Minibinder variants against a bacterial OB-fold protein

A leucine on a loop stands out at this binding site, next to strands crowded with aspartate and glutamate. The target is an OB-fold domain-containing protein from Gammaproteobacteria, and the binder is a helical minibinder of 93 residues.

Target sequence: MKKVIFLFATLALPLTATAAQGGYTGPNETQGASATVAQAMQAKDDTRVTLTGHIIASLGDEDYRFKDSTGEMIVEIDNHLWGDQQVGPETQVTLMGEVDKDLNGTTVDVDSVQIGQ

Starting binder: SEEEEALELYELVAEQVEQKIAKIYRWYDEGNPEKALRMAKKAVLLVETYRSKIENYPEAWKKWKKLLKIAKEVLKFFEKLYEEYLKREAENQ

Structure prediction before any mutation:
Amino acid sequence: MKKVIFLFATLALPLTATAAQGGYTGPNETQGASATVAQAMQAKDDTRVTLTGHIIASLGDEDYRFKDSTGEMIVEIDNHLWGDQQVGPETQVTLMGEVDKDLNGTTVDVDSVQIGQ
Amino acid sequence: SEEEEALELYELVAEQVEQKIAKIYRWYDEGNPEKALRMAKKAVLLVETYRSKIENYPEAWKKWKKLLKIAKEVLKFFEKLYEEYLKREAENQ
């Protein structure tokens, strides 16, 4: 009951600007740590990770099977993130994103794709 | 009991839907309407996935229908926001 009421109350939240963090040039602690697939599968929801490995299959609907030496997992990559890069199953990539964990499983919502390490 | 197990499943799914809705708004605020929309679709899918374990238990089912309606209303809202985003992008061509 309380959770449902809370969910509904947030539906009409006004547009708010996040306070700008302008001018700071020091270390950025929002970057995800290097992780293996095995580590990402055990991480908490919303954990930021950096994965290195291969995208071995398209699963449709912007989902892909990603593999490294520790296993396989599903990653979600928006179409625009590919840019002009041509990535095949033999292309090593580095992905940055955050873990999305629920009862249906664990995936990574990717926000950066780079060829190589 | 089976009704109590269904209610426990409802509570777990509802908590995860709440977490997803918070992420939907965060993604939108961060300028990622595409990620917001996909998370809204995931929220509906989460509820629909476990429907068959709930629908035969009256108290759990009543709560479930409200949860599904909320998830679908959130999805519909962010679908419209995404359509408006695409229209603005097309006008800036």

Nothing here is measured in a lab: all structures and outcomes are computed predictions.

At the start, the binder's Leu12, Gln16 and Tyr50 surround that leucine, target Leu103. Lysines and arginines on binder helices 1 and 2 face the acidic strands, while helices 1 and 3 touch the target's hydrophobic N-terminal region. Each trial makes replacements in the parent, the best binder so far, and is compared with it.

Trial 1 is V17L+F77I, which is predicted to make the binder inferior to the parent. Position 17 in helix 1 has no stable target contact with either side chain, and Ile77 in helix 3 only grazes target Leu13. Elsewhere, binder Arg38 loses its salt bridge to Asp78, Thr49 its packing on Asn104, and Tyr50 its hydrogen bond to the Leu103 backbone. The replacements may act indirectly, by changing how the helices fit together.

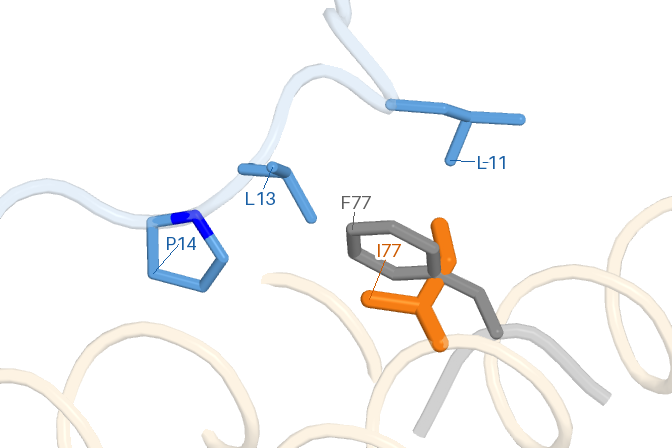
F77I near target Leu11, Leu13 and Pro14, with the old side chain gray, the new one orange and target residues blue. Dashes in these pictures mark polar contacts in a single prediction; the text follows the consensus of the predictions, so the two can differ.

Trial 2 makes E15A+E18R, and predicted binding holds. Both positions lie in helix 1. Position 15 has no lasting contact before or after, and Arg18 gives up the packing of Glu18 on target Leu7 as the pose shifts. That contact appears dispensable, and the parent stays.

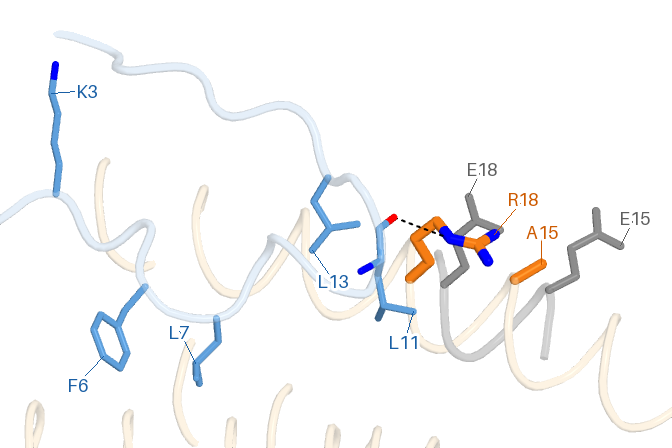
E15A+E18R with target Lys3, Phe6, Leu7 and Leu11.

In trial 3, the Y25I+L46S variant shows far poorer predicted binding. In the parent, Tyr25 of helix 1 rests on target Leu11, and Leu46 of helix 2 lightly touches target Asp102, Leu103 and Asn104. The variant cannot be placed on the target with confidence. A small polar serine may remove support beside the loop, but the two replacements are not separated.

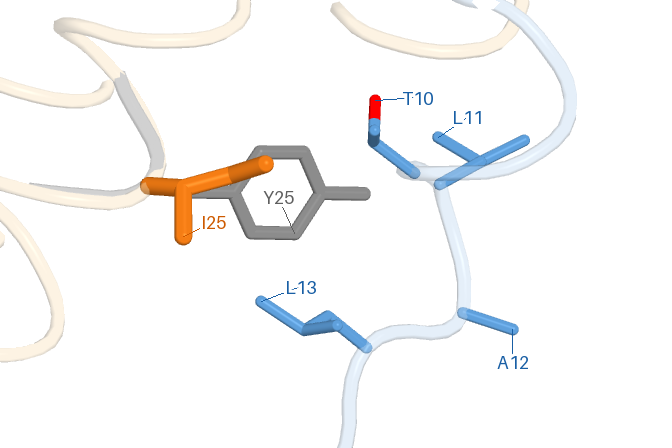
Y25I laid onto the parent's pose, near target Thr10, Leu11, Ala12 and Leu13.

In trial 4, the R38N+Y50Q variant is computed to perform on par with the parent, which is kept. In helix 2, Asn38 trades the arginine's salt bridges to target Glu62, Glu76 and Asp78 for hydrogen bonds. Gln50 still lies against target Leu103 but lacks the tyrosine's hydrogen bonds to the loop. In the shifted pose, new packing of binder Lys35 on Asp109 and Leu46 on Asp102 may offset these losses.

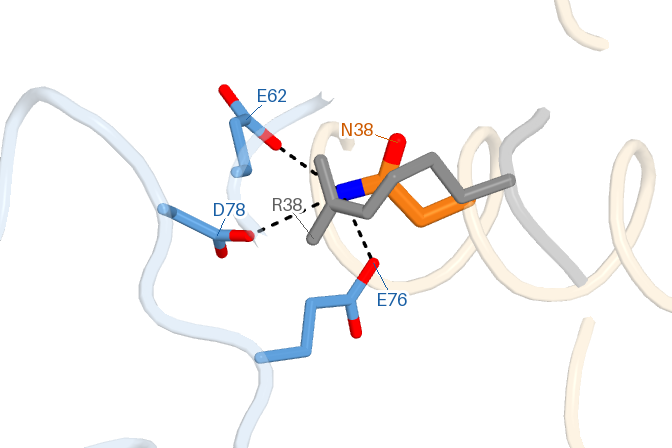
R38N with target Glu62, Glu76 and Asp78.

In trial 5, the modelled affinity of Y10F+M39R comes out behind the parent's. Phe10 in helix 1 loses a faint contact with target Val4. In helix 2, Arg39 forms salt bridges with target Asp100 and Asp109, which methionine only brushes, while binder Lys35 stops packing on Asp111. The contacts do not readily explain the decline, and added salt bridges evidently guarantee no gain.

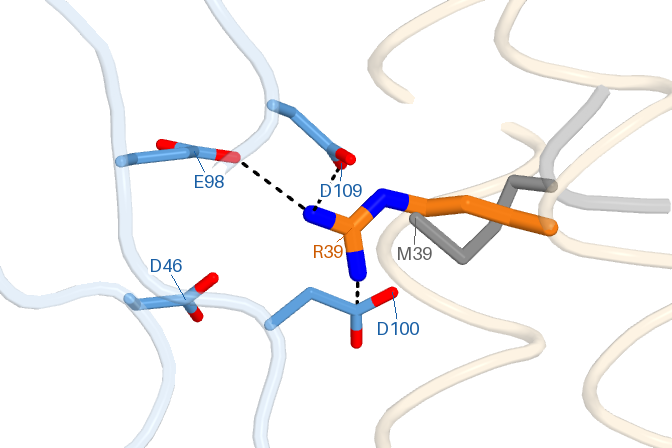
M39R with target Asp46, Glu98, Asp100 and Asp109.

In trial 6, W27Y+Y50T seems to enhance predicted affinity, and the variant becomes the parent. Tyr27 in helix 1 only skims target Glu98, where tryptophan packs, and Thr50 keeps contact with target Leu103 without the hydrogen bonds. The pose shifts: binder Lys35 exchanges its salt bridge to Asp78 for bridges to Glu98 and Asp111, while Lys23 and Arg26 lose theirs to Asp46 and Glu98, respectively. The gain may come from this reseating, since both replaced positions lose contacts.

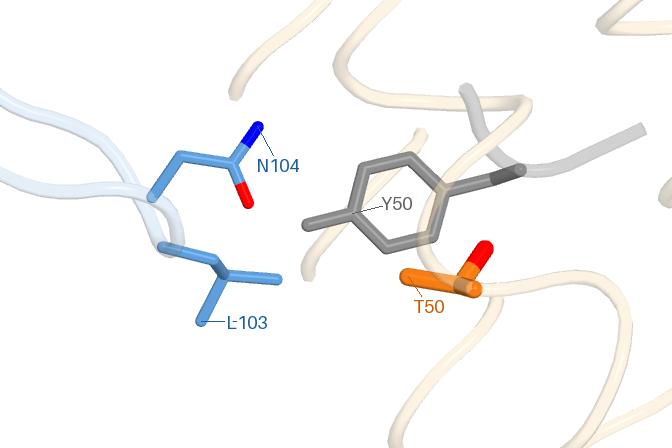
Y50T beside target Leu103 and Asn104.

Trial 7 is L9F+M39Q+K53N, which is expected to leave the binder level with the parent. Phe9 in helix 1 sits more fully against target Leu103, Gln39 hydrogen-bonds to target Asp100 where methionine packs, and position 53 in helix 2 stays without a steady partner. Gains may be cancelled by lost packing of binder Lys23 on Asp46 and Leu46 on Asp102. Nothing is carried forward.

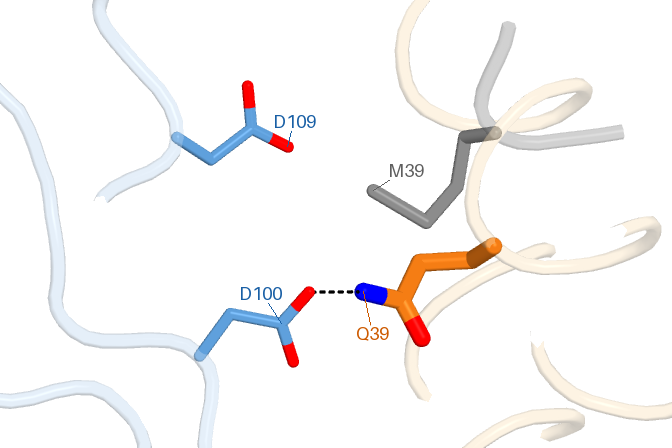
M39Q with target Asp100 and Asp109.

Trial 8 makes K42R+L46Y+L81E, and predicted binding worsens sharply. In the parent, Lys42 of helix 2 pairs with target Glu76 and Asp100, Leu46 lies against target Asp102 and Leu103, and Leu81 of helix 3 has no stable target contact. No reliable pose emerges for the variant. Tyrosine might crowd the loop, or glutamate might unsettle the helical bundle, although a change at position 46 is what this trial shares with trial 3.

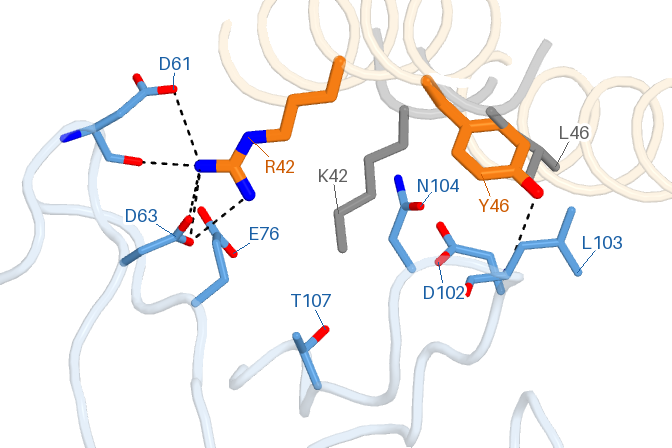
K42R+L46Y with target Glu76, Asp102, Leu103, Asn104 and Thr107.

In trial 9, the Q16K+Y25F variant shows much poorer modelled binding. Gln16 in helix 1 packs against target Asp102 and hydrogen-bonds to the Leu103 backbone, whereas Lys16 makes only glancing contacts despite the nearby acids. Phe25 meets target Phe8 in a shifted pose, and binder Met39 and Leu46 lose their packing on Asp100 and Asp102. Loss of the glutamine's hold on the loop is a plausible cause, though it is not isolated.

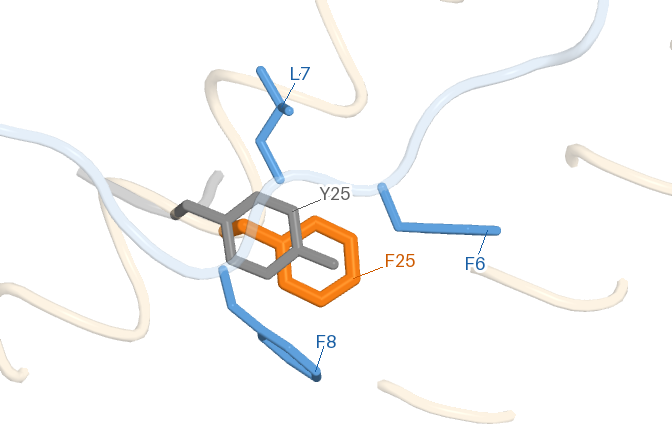
Y25F near target Phe6, Leu7 and Phe8.

In trial 10, the E34K+R38K+K42R variant is predicted to perform better than the parent and takes its place. All three positions are in helix 2. Glu34 sits close to the like charges of target Glu62 and Asp78, whereas Lys34 forms a salt bridge with Glu62. Lys38 pairs with target Glu62, Glu76 and Asp78, and Arg42 with target Asp100 and Asp109. As the pose shifts, binder Arg26 and Tyr27 engage Glu98. Turning repulsion into attraction is a likely explanation, but the credit belongs to the set. Arg42 is clearly acceptable here, which points to the other replacements in trial 8.

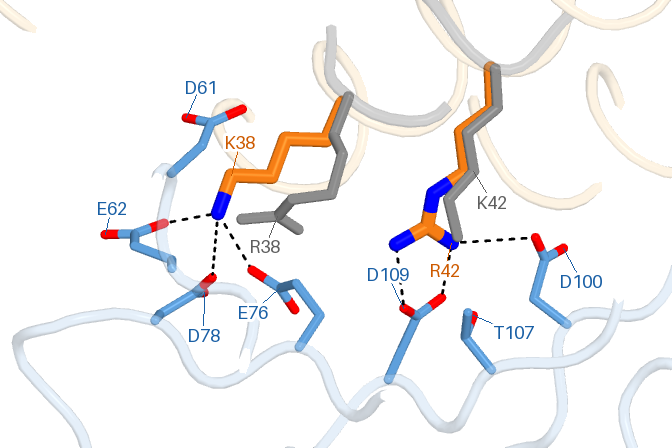
R38K+K42R with target Glu62, Glu76, Asp78, Asp100 and Asp109.

In trial 11, the computed affinity of M39Q+L46R comes out far behind the parent's. The parent's Met39 rests on target Asp100 and its Leu46 on Asp102 and Leu103, while the variant has no dependable placement. Since M39Q is tolerated in trial 7, suspicion falls on Arg46. Small, aromatic and charged replacements there all accompany large losses, suggesting a need for leucine's size and hydrophobicity.

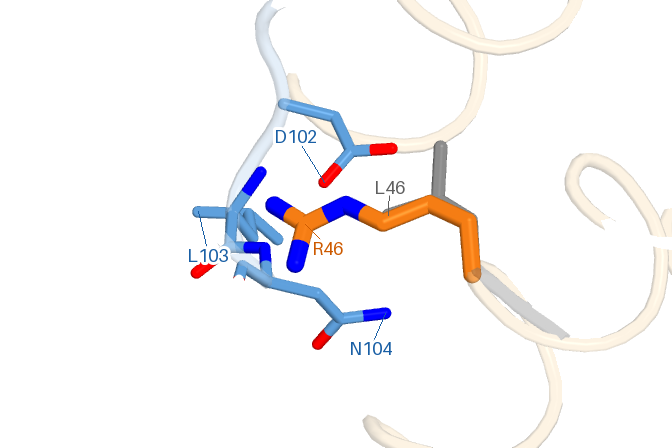
L46R laid onto the parent's pose, beside target Asp102, Leu103 and Asn104.

In trial 12, E18K+Y25F seems to leave predicted affinity intact, and the parent stays. Position 18 has no steady partner either way, and Phe25 loses the tyrosine's light touch on target Leu11. The pose shifts, and binder Lys38 no longer packs against Glu76. Tolerance of Y25F here strengthens the case against Q16K in trial 9.

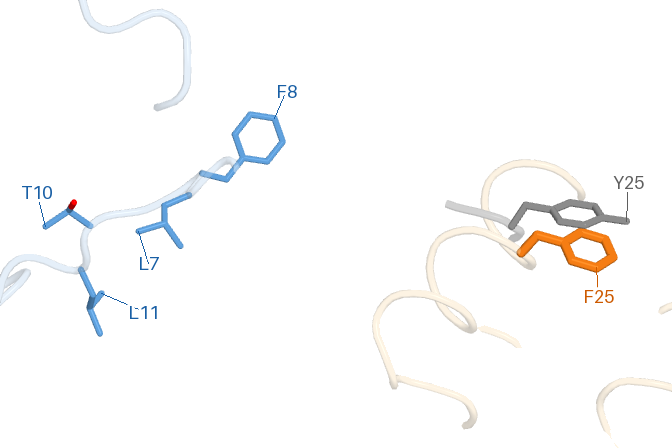
Y25F near target Leu7, Phe8, Thr10 and Leu11.

Trial 13 is Y27W+E73K+F77K, which is predicted to put the binder on par with the parent and is not kept. Trp27 lies against target Glu98 without the tyrosine's hydrogen bond. Neither new lysine in helix 3 finds a stable partner, and the faint contacts of Phe77 with target Leu11 and Ala12 disappear. Positive charge away from the acidic face appears to add little.

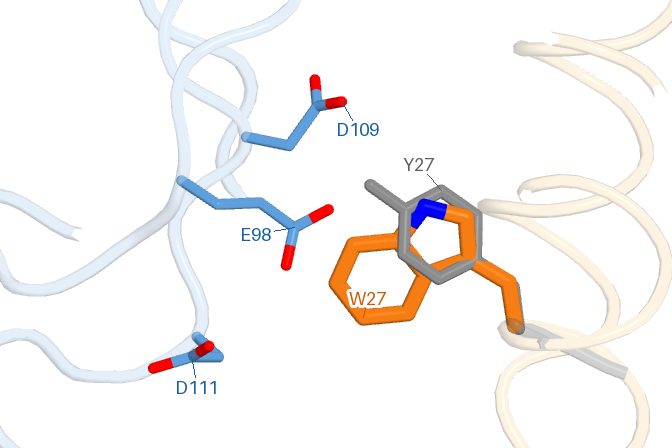
Y27W with target Glu98, Asp109 and Asp111, the parent laid onto the new pose.

Trial 14 makes Y27W+T50Y, and predicted binding improves, giving a new parent. Trp27 packs against target Glu98. Where Thr50 hardly reaches target Leu103, Tyr50 rests on it and hydrogen-bonds to its backbone. Binder Lys38 also moves its salt bridging from Glu62 and Glu76 to Asp63. Tyr50 is the likelier contributor, as Y27W brings no gain in the company it has in trial 13. This pair reverses trial 6, so its value apparently depends on the charged residues along helix 2.

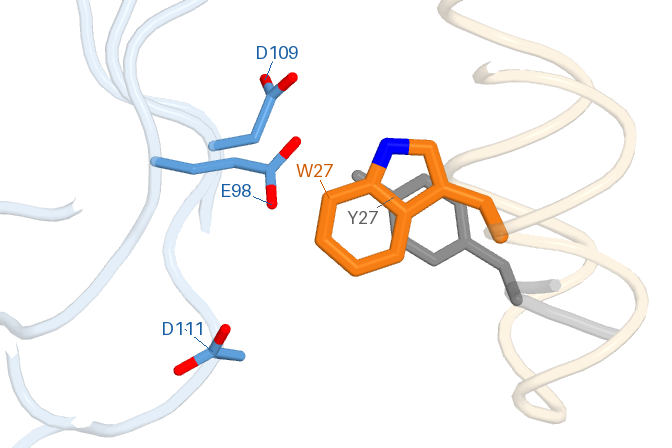
Y27W with target Glu98, Asp109 and Asp111.

In trial 15, the Q16V+F77E variant shows far weaker predicted binding. Val16 still touches target Asp102, but its side chain cannot hydrogen-bond to the Leu103 backbone. The pose shifts, and binder Leu46 slides from Asp102 to Leu103. Position 77 has no stable contact before or after and tolerates lysine in trial 13, so the missing glutamine is the stronger suspect, although an indirect effect of Glu77 remains possible.

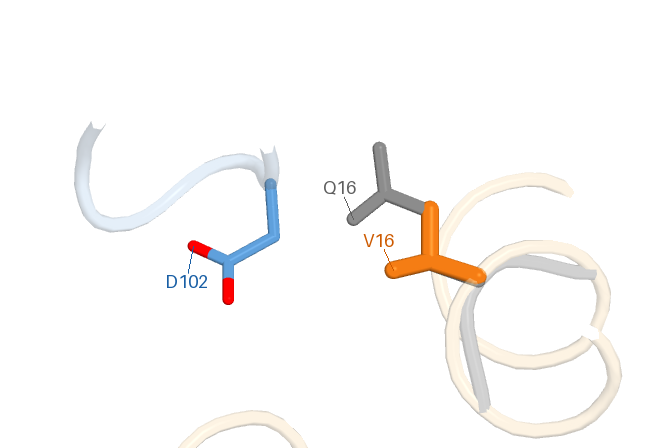
Q16V beside target Asp102, the parent laid onto the new pose.

In trial 16, the modelled affinity of Y25M+V74W comes out even with the parent's, and the parent stays. Met25 gives up packing on target Leu11. In helix 3, Trp74 exchanges the valine's contact with target Phe8 for light touches on Thr10 and Leu11, while binder Asn32 gains a hydrogen bond to Asp78. Contacts with the target's N-terminal region again appear to matter little.

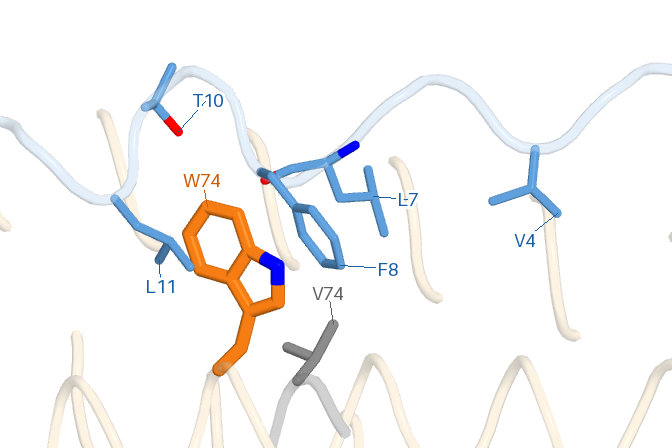
V74W near target Leu7, Phe8, Thr10 and Leu11.

The best design overall is the trial 14 variant, which has a confidently modelled interface and is predicted to bind far better than the start. Because trial 14 undoes trial 6, its net change is E34K+R38K+K42R.

Final binder: SEEEEALELYELVAEQVEQKIAKIYRWYDEGNPKKALKMAKRAVLLVETYRSKIENYPEAWKKWKKLLKIAKEVLKFFEKLYEEYLKREAENQ

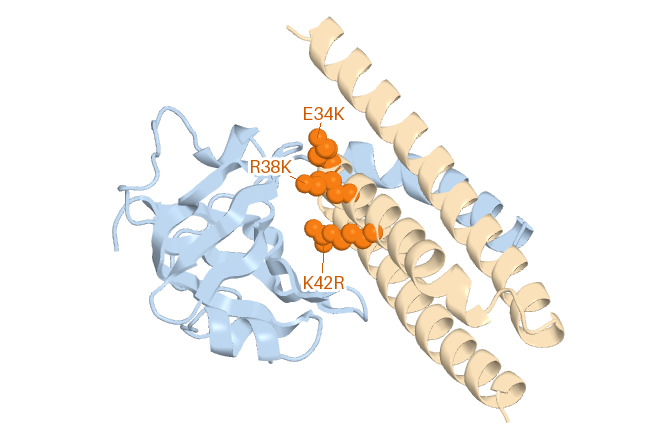
The final complex, with the target pale blue, the binder pale orange and the side chains that differ from the start as orange spheres.

Against this target, the predictions favor a positive face laid along the acidic surface. On binder helix 1, Lys20, Lys23 and Arg26 cover target Asp45, Asp46, Glu98, Asp100 and Asp102. On helix 2, Lys34, Lys35, Lys38, Lys41 and Arg42 cover target Asp61, Glu62, Asp63, Glu76, Asp78, Asp100 and Asp109. They also favor a close fit around the target's Leu103 loop, with a glutamine at binder position 16 to hydrogen-bond to the backbone and a leucine at 46 to pack alongside. With that helix 2 in place, tyrosine at 50 is preferred together with tryptophan at 27.

The predictions argue against replacing binder Gln16 or Leu46, and probably against an acid at 34, although none of these is tested alone. They offer no reward for arginine at 39, for lysines at 73 and 77, or for reworking contacts with the target's N-terminal region.